Student: One arginine in a loop of this target seems to be crowded by both chains of the antibody. The target is a DUF7661 family protein from Enterobacterales, and the sequence may be only one domain of it. Which residue is it, and what surrounds it?
Target: MMVFNVFGRTIGVKAAESGWKLYRVDLTENKHSPLRGYVIPPDVELNDLTQWLDDIFHEMATAENSEVKHLK
Starting antibody, heavy then light variable domain: VH: QVQLQQSGAELMKPGASVKISCKATGYTYTSSIIEWVKQRPGHGLEWIGEIDLSDGDTHYNEKFKGKATFTADKSSNTAYMQLSSLTSEDSAVYYCARKGVYGQLGAFYWGQGTSVTVSS VL: DIKMTQSPSSMYASLGERVTITCKASQDDFSIFNWFQQKPGKSPKTLIYRKSRLEDGVPSRFSGSGSGQDYSLTISSLEYEDMGIYYCLQISSEESTFGSGTKLEIK

Here is the predicted structure of the unmutated complex.
């Protein structure tokens, strides 16, 4: 599962047969739960995931948390 | 556009089981997740749970665990909901719905409903 | 385990009136919030998805807004075809919760 910092939130992205599934990730507790209703279409390439997450969640951006970063 | 075709109305006896189908047709690149919703006469909408047609993964409302069981036939793009041990409380219209993808992400697209009536 | 609170449960309004229906939902930054209209004997119809996005074919007099726990659906100028029952829905990681509904009638 790939992990991103999305405007200060930790989001996991996992490849699935029908596209990419999103998860809320708690790195401290080593837990994750599905973000239901958030499915990235299969035609979105791996290299485009950062931009997709930016576009969908851009309303969460703040001055302190202004970008989306691939963590691992 | 995705169309959802549900199976026809069912008249059932208490204690029986019923299986409702929901066939998805339409565009590729739509969400593979099917939602199930209950509406009793004169009542509001109640979420039962969901199934992912692509891998069979399920999420249930705790209230419906043991009552509802979801299955899927990926080859026919059809979801099924089985209701067990029917009582008069299970008399309702049951809807399936499908979530939209990119541009329409999070939107619901509803089936026509399946009426289930439980009587002696 | 947070209950959705939708208000009012019913209302009467005049043609051309501005109508506002509200839902108070649980706090969840990643939840999806939708609004539906249901006419007698019909399936629900999506009006608004993801808080404020208007579904295709829905008249522009419908709008949605919200932040935190407070969400609203507004009809800027009521039309006869707007009669029906309105529901909100919050989709969270554990469950989905509908509001109890608002019956809108034209006087």
């Amino acid at each position: 599962m790939m992990v991103f910092n999305v405007f200060g939130r930790t989001i996991g992205v996992k490849a699935a047969e029908s596209g990419w599934k999103l998860y809320r990730v708690d790195l401290t507790e080593n837990k994750h739960s599905p973000l239901r209703g958030y499915v990235i279409p299969p035609d979105v390439e791996l290299n485009d995931l950062t931009q997709w997450l930016d576009d969908i969640f851009h309303e969460m951006a703040t001055a302190e948390n202004s970008e989306v970063k691939h963590l691992k | 556009q995705v169309q959802l075709q549900q199976s026809g109305a069912e008249l059932m006896k208490p204690g029986a089981s019923v299986k409702i189908s929901c066939k998805a047709t339409g565009y590729t690149y739509t969400s593979s997740i099917i939602e199930w919703v209950k509406q009793r006469p004169g009542h509001g909408l109640e979420w039962i749970g969901e199934i992912d047609l692509s891998d069979g993964d399920t999420h249930y409302n705790e209230k419906f665990k043991g009552k509802a069981t979801f299955t899927a036939d990926k080859s026919s793009n059809t979801a099924y909901m089985q209701l067990s041990s029917l009582t008069s409380e299970d008399s309702a219209v049951y809807y399936c719905a499908r979530k939209g993808v990119y541009g329409q992400l999070g939107a619901f697209y509803w089936g026509q409903g399946t009426s289930v009536t439980v009587s002696s | 385990d947070i209950k959705m609170t939708q208000s009012p449960s019913s209302m009467y309004a005049s043609l051309g009136e501005r109508v506002t229906i509200t839902c108070k939902a649980s706090q969840d930054d990643f939840s999806i919030f939708n609004w539906f209209q249901q006419k007698p004997g019909k399936s629900p119809k999506t009006l608004i998805y993801r808080k404020s996005r208007l579904e295709d074919g829905v008249p522009s007099r419908f709008s949605g807004s919200g932040s935190g726990q407070d969400y609203s659906l507004t009809i800027s100028s009521l039309e006869y075809e707007d009669m029906g029952i309105y529901y909100c829905l919050q989709i969270s990681s554990e469950e989905s919760t509908f509001g109890s509904g608002t019956k809108l009638e034209i006087k």

Tutor: It is the target's Arg36, counting straight along each chain as shown. Heavy Glu50 forms a salt bridge with it, heavy Trp47 and light Ile91 pack against it, and light Ser96 hydrogen-bonds to it. Around it lie more basic target residues (Arg9, Lys21, Arg24) and a greasy patch that includes Leu35, Tyr38, Ile56, Phe57 and Met60. Both the structures and the binding outcomes here are computed by a model; nothing has been measured.

Student: Take a mutant with heavy L105R, leucine to arginine in CDR-H3, and light I32F in CDR-L1. How does it compare with the parent?

Tutor: It is predicted to be strongly damaging, so the parent stays. Heavy Leu105 packs on the target's Tyr38 and Ile56, and light Ile32 on Gly37 and Tyr38. With both swaps, the model finds no docking it trusts, so the new contacts can't be read. A likely factor is the charge that Arg105 brings to a greasy contact, but the pair can't be separated.

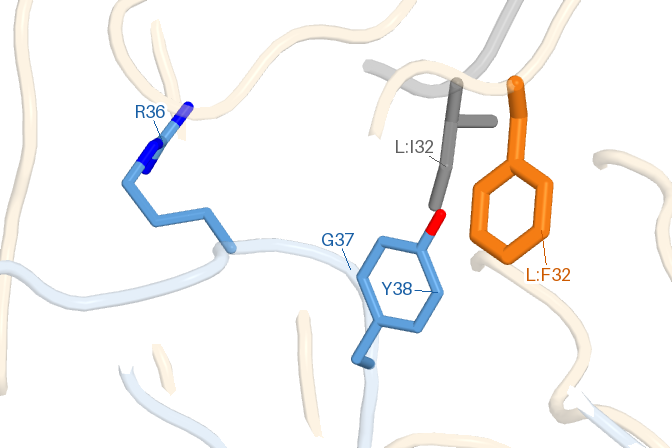
Close-up of the light I32F swap, with the old side chain in gray, the new one in orange and the target's Arg36, Gly37 and Tyr38 in blue. The close-ups each come from a single predicted structure, whose polar contacts are dashed; the discussion ignores those that don't recur across predictions.

Student: Next, heavy L53I in CDR-H2 with light F30L in CDR-L1?

Tutor: This mutant is computed to be favorable, and both swaps carry forward into a new parent. Heavy residue 53 has no steady target contact before or after. Light Phe30 packs on Arg9, Ile11, Arg24, Leu35, Phe57 and Met60; Leu30 gives up Arg9 and Ile11 but keeps the others, along with its backbone hydrogen bond to Tyr38. Perhaps a smaller greasy side chain suits this pocket, though the contacts alone don't explain the gain.

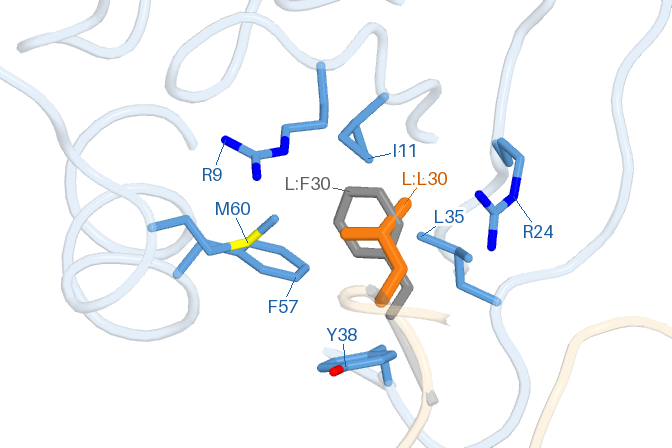
Close-up of the light F30L swap, with the target's Arg9, Ile11, Arg24, Leu35, Tyr38, Phe57 and Met60.

Student: What about heavy E35R in CDR-H1, light L30I, and light S92R in CDR-L3?

Tutor: Strongly damaging, by prediction; the parent is kept. Heavy Glu35 sits at the edge of Arg36, and light Ser92 holds Arg36 through a backbone hydrogen bond. The mutant has no reliable modelled pose. Two new arginines near the target's own arginine probably repel it, which leaves the part played by L30I unknown.

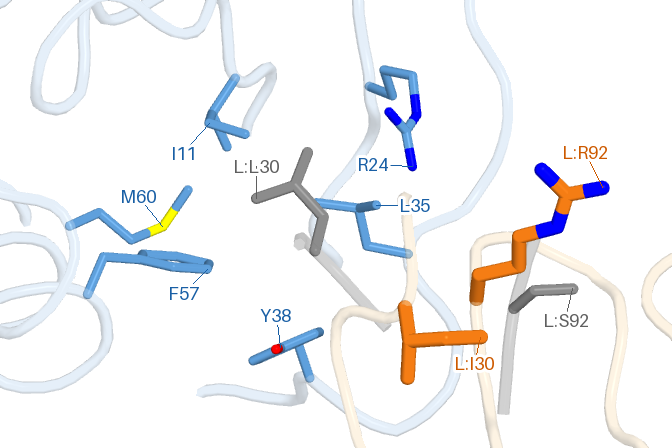
Close-up of light L30I and S92R laid onto the earlier design's pose, with the target's Ile11, Arg24, Leu35, Tyr38, Phe57 and Met60.

Student: And heavy V101T in CDR-H3, with light I32V and light E95L?

Tutor: The model expects this one to be tolerated, about level with the parent, which stays. Heavy residue 101 moves from packing on Pro41 to packing on Val39. Light Val32 still packs on Gly37 and Tyr38, and light Leu95 keeps the backbone hydrogen bond to Arg36. That last contact doesn't use the side chain, which may be why losing glutamate costs little.

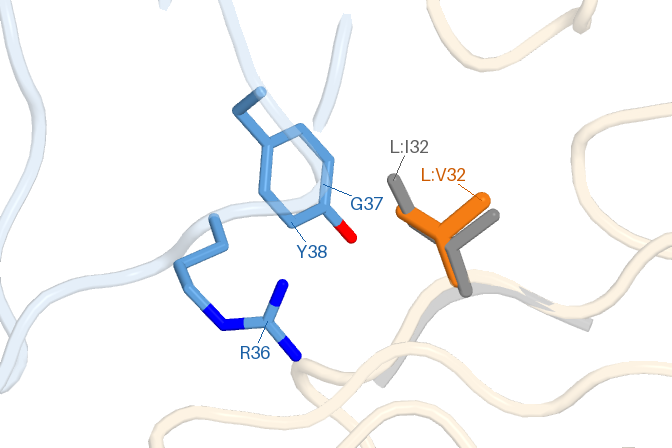
Close-up of the light I32V swap, with the target's Arg36, Gly37 and Tyr38.

Student: Now two CDR-H2 swaps, heavy D52E and D55K, plus light L30R.

Tutor: They are computed to be very unfavorable together, and the parent is unchanged. Heavy Asp52 and Asp55 both form salt bridges with the target's Lys21, while light Leu30 fills the greasy pocket beside Arg24. No trustworthy pose emerges for the mutant. Lys55 would set like charge against Lys21, and Arg30 would do the same near Arg24, a plausible cause of the collapse.

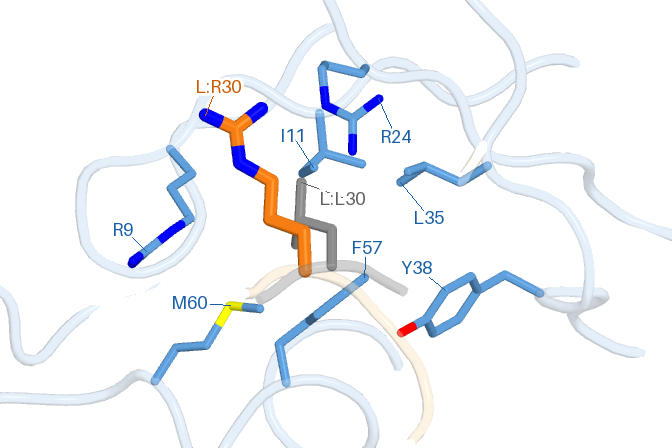
Close-up of the light L30R swap, with the target's Arg9, Ile11, Arg24, Leu35, Tyr38, Phe57 and Met60.

Student: Heavy Y102G removes a whole side chain from CDR-H3. Suppose it comes with light I32V.

Tutor: Predicted to be tolerated, with no real change, so the parent stands. Tyr102 packs on Pro41 and Trp52 and hydrogen-bonds to Asp43; Gly102 only just reaches Val39. Light Val32 keeps its packing on Gly37 and Tyr38. Heavy Lys99 trades packing on Gly37 for a hydrogen bond to Arg36's backbone, but the contacts don't show why losing the tyrosine costs so little.

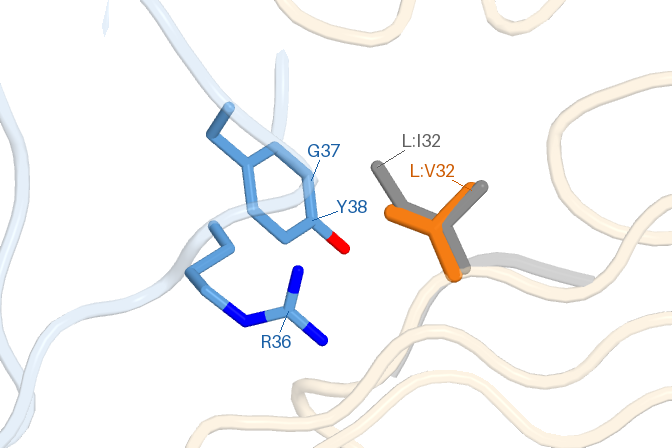
Close-up of the light I32V swap in the mutant with heavy Y102G, with the target's Arg36, Gly37 and Tyr38.

Student: Light I32V again, this time with light S52N in CDR-L2?

Tutor: Neutral, according to the model, and the parent remains. Val32 once more holds Gly37 and Tyr38, as expected of a slightly smaller greasy side chain. Ser52 has no steady contact, and Asn52 comes only marginally within reach of the target's Glu59.

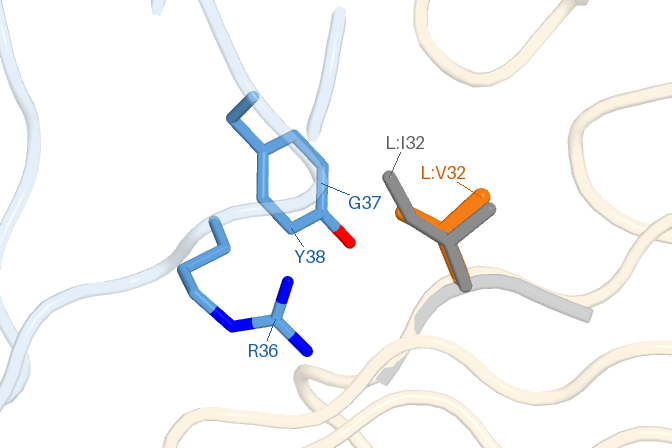
Close-up of the light I32V swap in the mutant with light S52N, with the target's Arg36, Gly37 and Tyr38.

Student: What do light L30I, I91R and E95D do together?

Tutor: The prediction is strongly damaging, and the parent is retained. Light Ile91 packs on Arg36, and Glu95 reaches the same residue through its backbone. The model can't place the mutant with any assurance. Arg91 probably repels Arg36, but L30I and E95D are present too, so neither can be cleared or blamed.

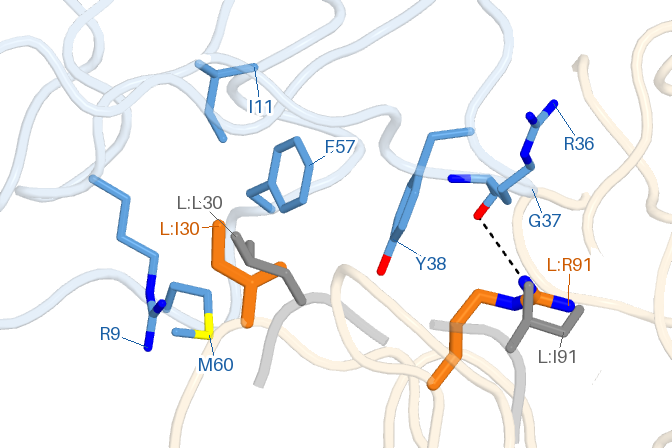
Close-up of the light L30I and I91R swaps, with the target's Arg9, Ile11, Arg36, Gly37, Tyr38, Phe57 and Met60.

Student: Consider heavy D57E in CDR-H2 with heavy K99L in CDR-H3.

Tutor: That mutant is predicted to be advantageous, and it becomes the parent with both swaps. Asp57 barely comes near Lys21, whereas the longer Glu57 makes a salt bridge with it. Lys99 packs on Gly37 but sits close to Arg36, like charge beside like charge; Leu99 touches Gly37 only lightly. Relief of that repulsion and the new salt bridge could both help, and nothing here separates them.

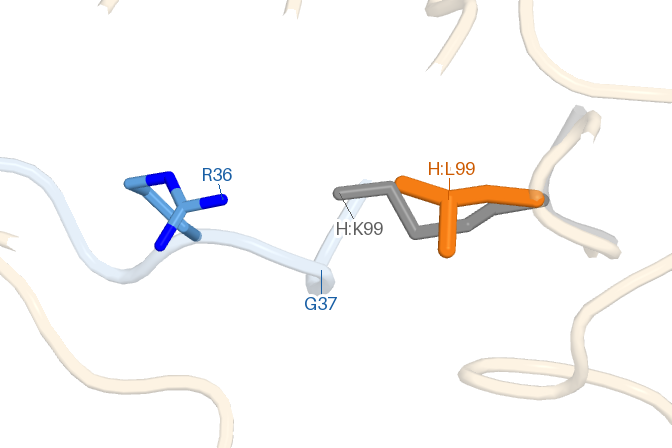
Close-up of the heavy K99L swap, with the target's Arg36 and Gly37.

Student: Against that parent, how do light I32D and light R50M fare?

Tutor: They are computed to be unfavorable, so neither is kept. Asp32 still packs on Tyr38 and gains a backbone hydrogen bond to it, but loses Gly37. Met50 packs on Tyr38 and Ile56, where Arg50 has only a faint contact with Ile56. Meanwhile heavy Leu105 loses its packing on those same two target residues. A charged Asp32 probably fits this greasy spot poorly.

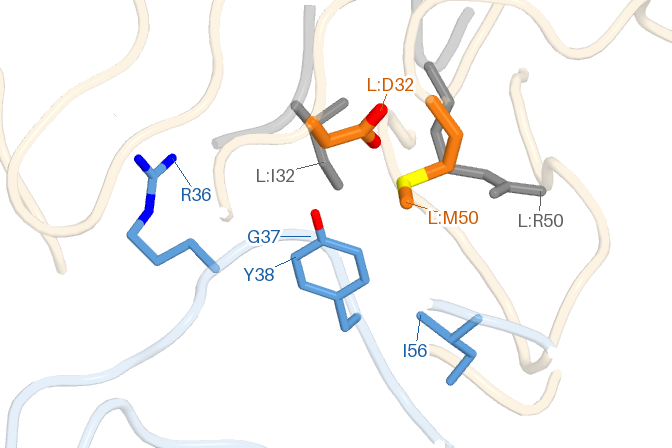
Close-up of the light I32D and R50M swaps, with the target's Arg36, Gly37, Tyr38 and Ile56.

Student: Then heavy G106I, in CDR-H3, with light D29N in CDR-L1?

Tutor: Strongly damaging, the model predicts, and the parent holds. Light Asp29 forms a salt bridge with the target's Arg9; neutral Asn29 can't, and only grazes it. Heavy Gly106 lies near Gly37, but Ile106 has no steady contact, and neighboring Leu105 again loses Tyr38 and Ile56. The lost charge pair is a likely contributor, though the bulk added at 106 may matter as much.

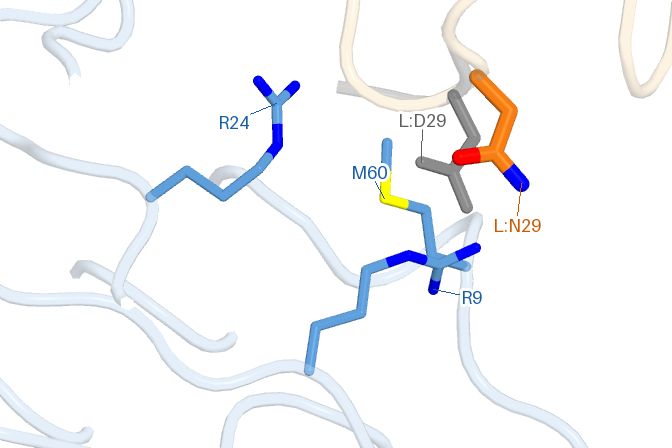
Close-up of the light D29N swap, with the target's Arg9, Arg24 and Met60.

Student: Light D28H comes next, together with light S96Y in CDR-L3.

Tutor: This pair is predicted to be severely damaging; the parent stays. Asp28's salt bridge with Arg24 disappears, although light Asp29 takes up Arg24. Tyr96 packs on Arg36 where Ser96 hydrogen-bonds to it, and around it heavy Glu35 loses its salt bridge with Arg36 and light Ser92 its backbone hydrogen bond. The larger Tyr96 may disturb its neighbors, but D28H clouds the reading.

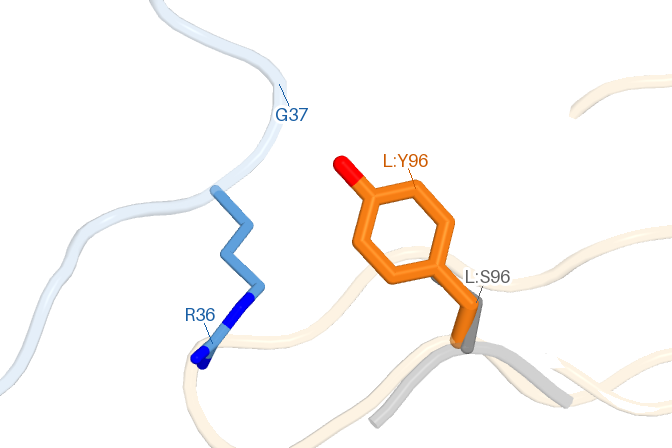
Close-up of the light S96Y swap, with the target's Arg36 and Gly37.

Student: Suppose S96Y is paired with light D29E instead.

Tutor: Still damaging by prediction, though less drastically, and the parent is kept. Glu29 preserves the salt bridge with Arg9 and adds packing on Met60, as its unchanged charge would allow. Tyr96 brings the same losses around Arg36 from heavy Glu35 and light Ser92. That repeat makes S96Y the likelier culprit, without proving it.

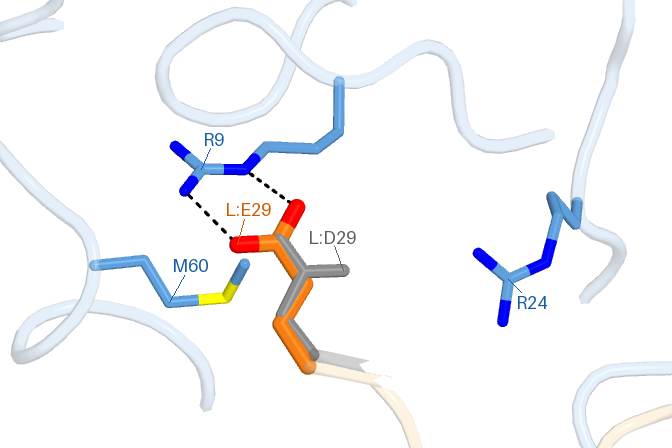
Close-up of the light D29E swap, with the target's Arg9, Arg24 and Met60.

Student: Light S52N and light E95L have each appeared before. What if they are combined?

Tutor: They are predicted to be tolerated, roughly equal to the parent, which remains. Asn52 now hydrogen-bonds to Glu59, and light Lys51 gains a salt bridge with the same residue. Leu95 again keeps the backbone hydrogen bond to Arg36. The added polar contacts bring no computed gain, and the contacts don't say why.

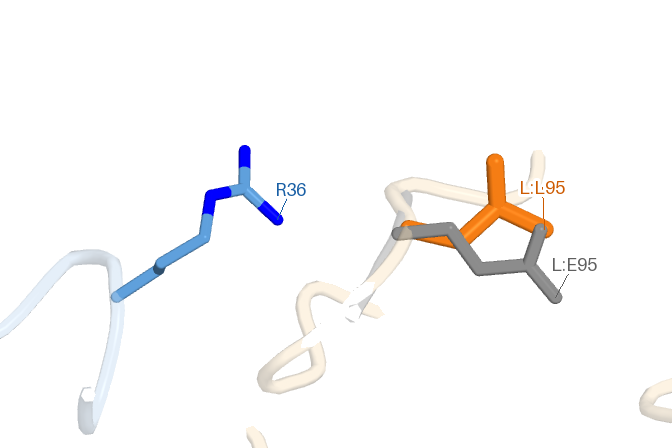
Close-up of the light E95L swap, with the target's Arg36.

Student: And heavy D55E with heavy Y102F?

Tutor: Computed to be neutral, leaving the parent in place. Glu55 exchanges the salt bridge with Lys21 for hydrogen bonds to the backbone of Glu17 and Ser18. Phe102 keeps the packing on Pro41 but, lacking the hydroxyl, loses the hydrogen bond to Asp43. Other small contacts shift as well, so these changes may simply offset one another.

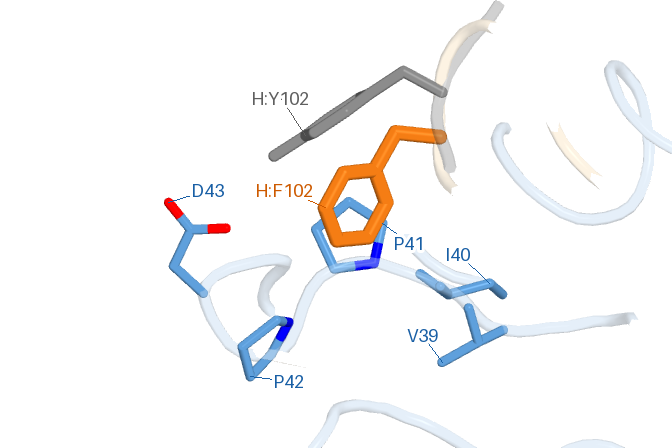
Close-up of the heavy Y102F swap, with the target's Val39, Ile40, Pro41, Pro42 and Asp43.

Student: Now three conservative swaps: heavy V101T, heavy L105I and light S92T.

Tutor: This mutant is predicted to be advantageous, and all three swaps enter the new parent. Thr101 packs on Pro41 and hydrogen-bonds to Val39's backbone, which valine's side chain can't do. Ile105 keeps Tyr38, Val39 and Ile56 and adds Trp52. Thr92 retains the backbone hydrogen bond to Arg36. The extra polar contact at 101 may contribute, but the three arrive together.

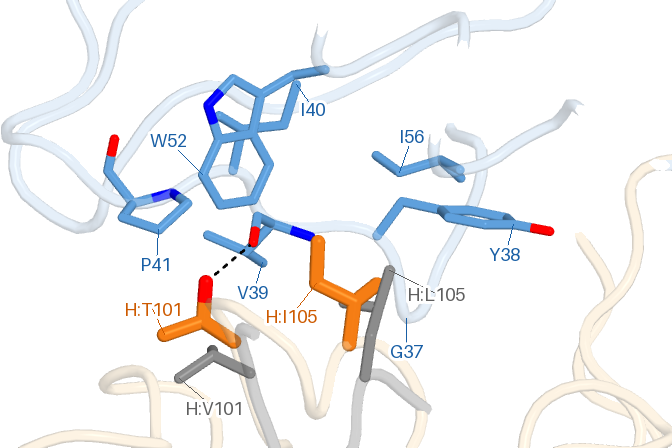
Close-up of the heavy L105I and V101T swaps, with the target's Gly37, Tyr38, Val39, Ile40, Pro41, Trp52 and Ile56.

Student: What if heavy T101Y joins light L30F, which restores the starting phenylalanine?

Tutor: The pair is computed to be unfavorable, and the parent is kept. Tyr101 packs on Val39 but loses both the hydrogen bond to its backbone and the packing on Pro41. Phe30 regains Ile11 and keeps leucine's other contacts, while heavy Ser31 and Ile105 let go of Val39. The bulk of Tyr101 may be what displaces them.

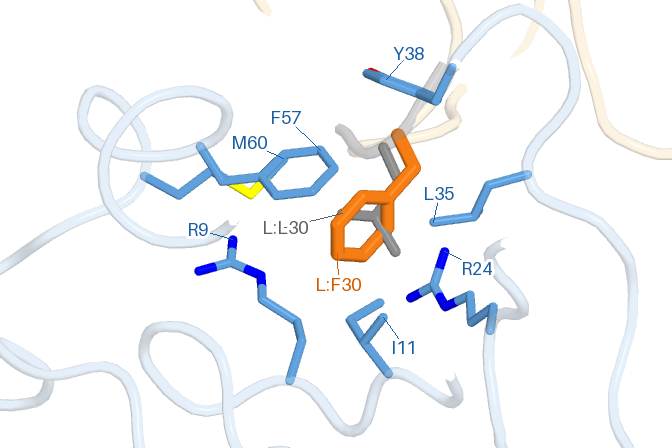
Close-up of the light L30F swap, with the target's Arg9, Ile11, Arg24, Leu35, Tyr38, Phe57 and Met60.

Student: Which design is the overall best, then?

Tutor: The current parent, with heavy L53I, D57E, K99L, V101T and L105I and light F30L and S92T. It is predicted to bind far better than the start, though whether it really binds is unknown.
Best design, heavy then light variable domain: VH: QVQLQQSGAELMKPGASVKISCKATGYTYTSSIIEWVKQRPGHGLEWIGEIDISDGETHYNEKFKGKATFTADKSSNTAYMQLSSLTSEDSAVYYCARLGTYGQIGAFYWGQGTSVTVSS VL: DIKMTQSPSSMYASLGERVTITCKASQDDLSIFNWFQQKPGKSPKTLIYRKSRLEDGVPSRFSGSGSGQDYSLTISSLEYEDMGIYYCLQITSEESTFGSGTKLEIK

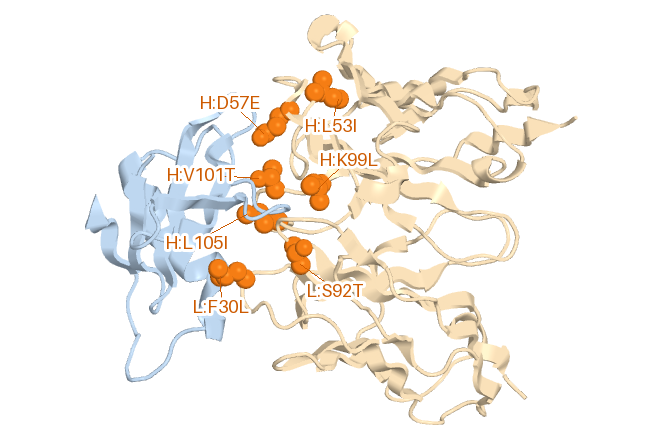
The whole final complex, with the target in pale blue, the binder in pale orange and the side chains that differ from the start as orange spheres.

Student: So what does this target want from a binder?

Tutor: Above all, the predictions favor acid facing its basic residues. Heavy Glu35 and Glu50 serve Arg36, heavy Asp52, Asp55 and Glu57 serve Lys21, and light Asp28 and Asp29 serve Arg24 and Arg9. Basic side chains belong opposite acids, as with heavy Lys74 at Glu17 and light Lys51 at Glu59. Every mutant that puts a new arginine on the binder is predicted to be far worse, though always alongside other swaps.

The greasy patch favors mid-sized, uncharged side chains: leucine at light 30, isoleucine or valine at light 32, and leucine or isoleucine at heavy 105. Phenylalanine at light 30 is on the losing side of both comparisons with leucine, each time with a second swap present. Isoleucine there remains unresolved.

Small residues look safest at heavy 101, heavy 106 and light 96, since bulkier ones appear only in losing mutants, again in company. Heavy 102 is forgiving, as is light 52, and light 95 accepts leucine because its contact comes from the backbone. More contacts don't guarantee a better prediction; charge and fit are the steadier guides here.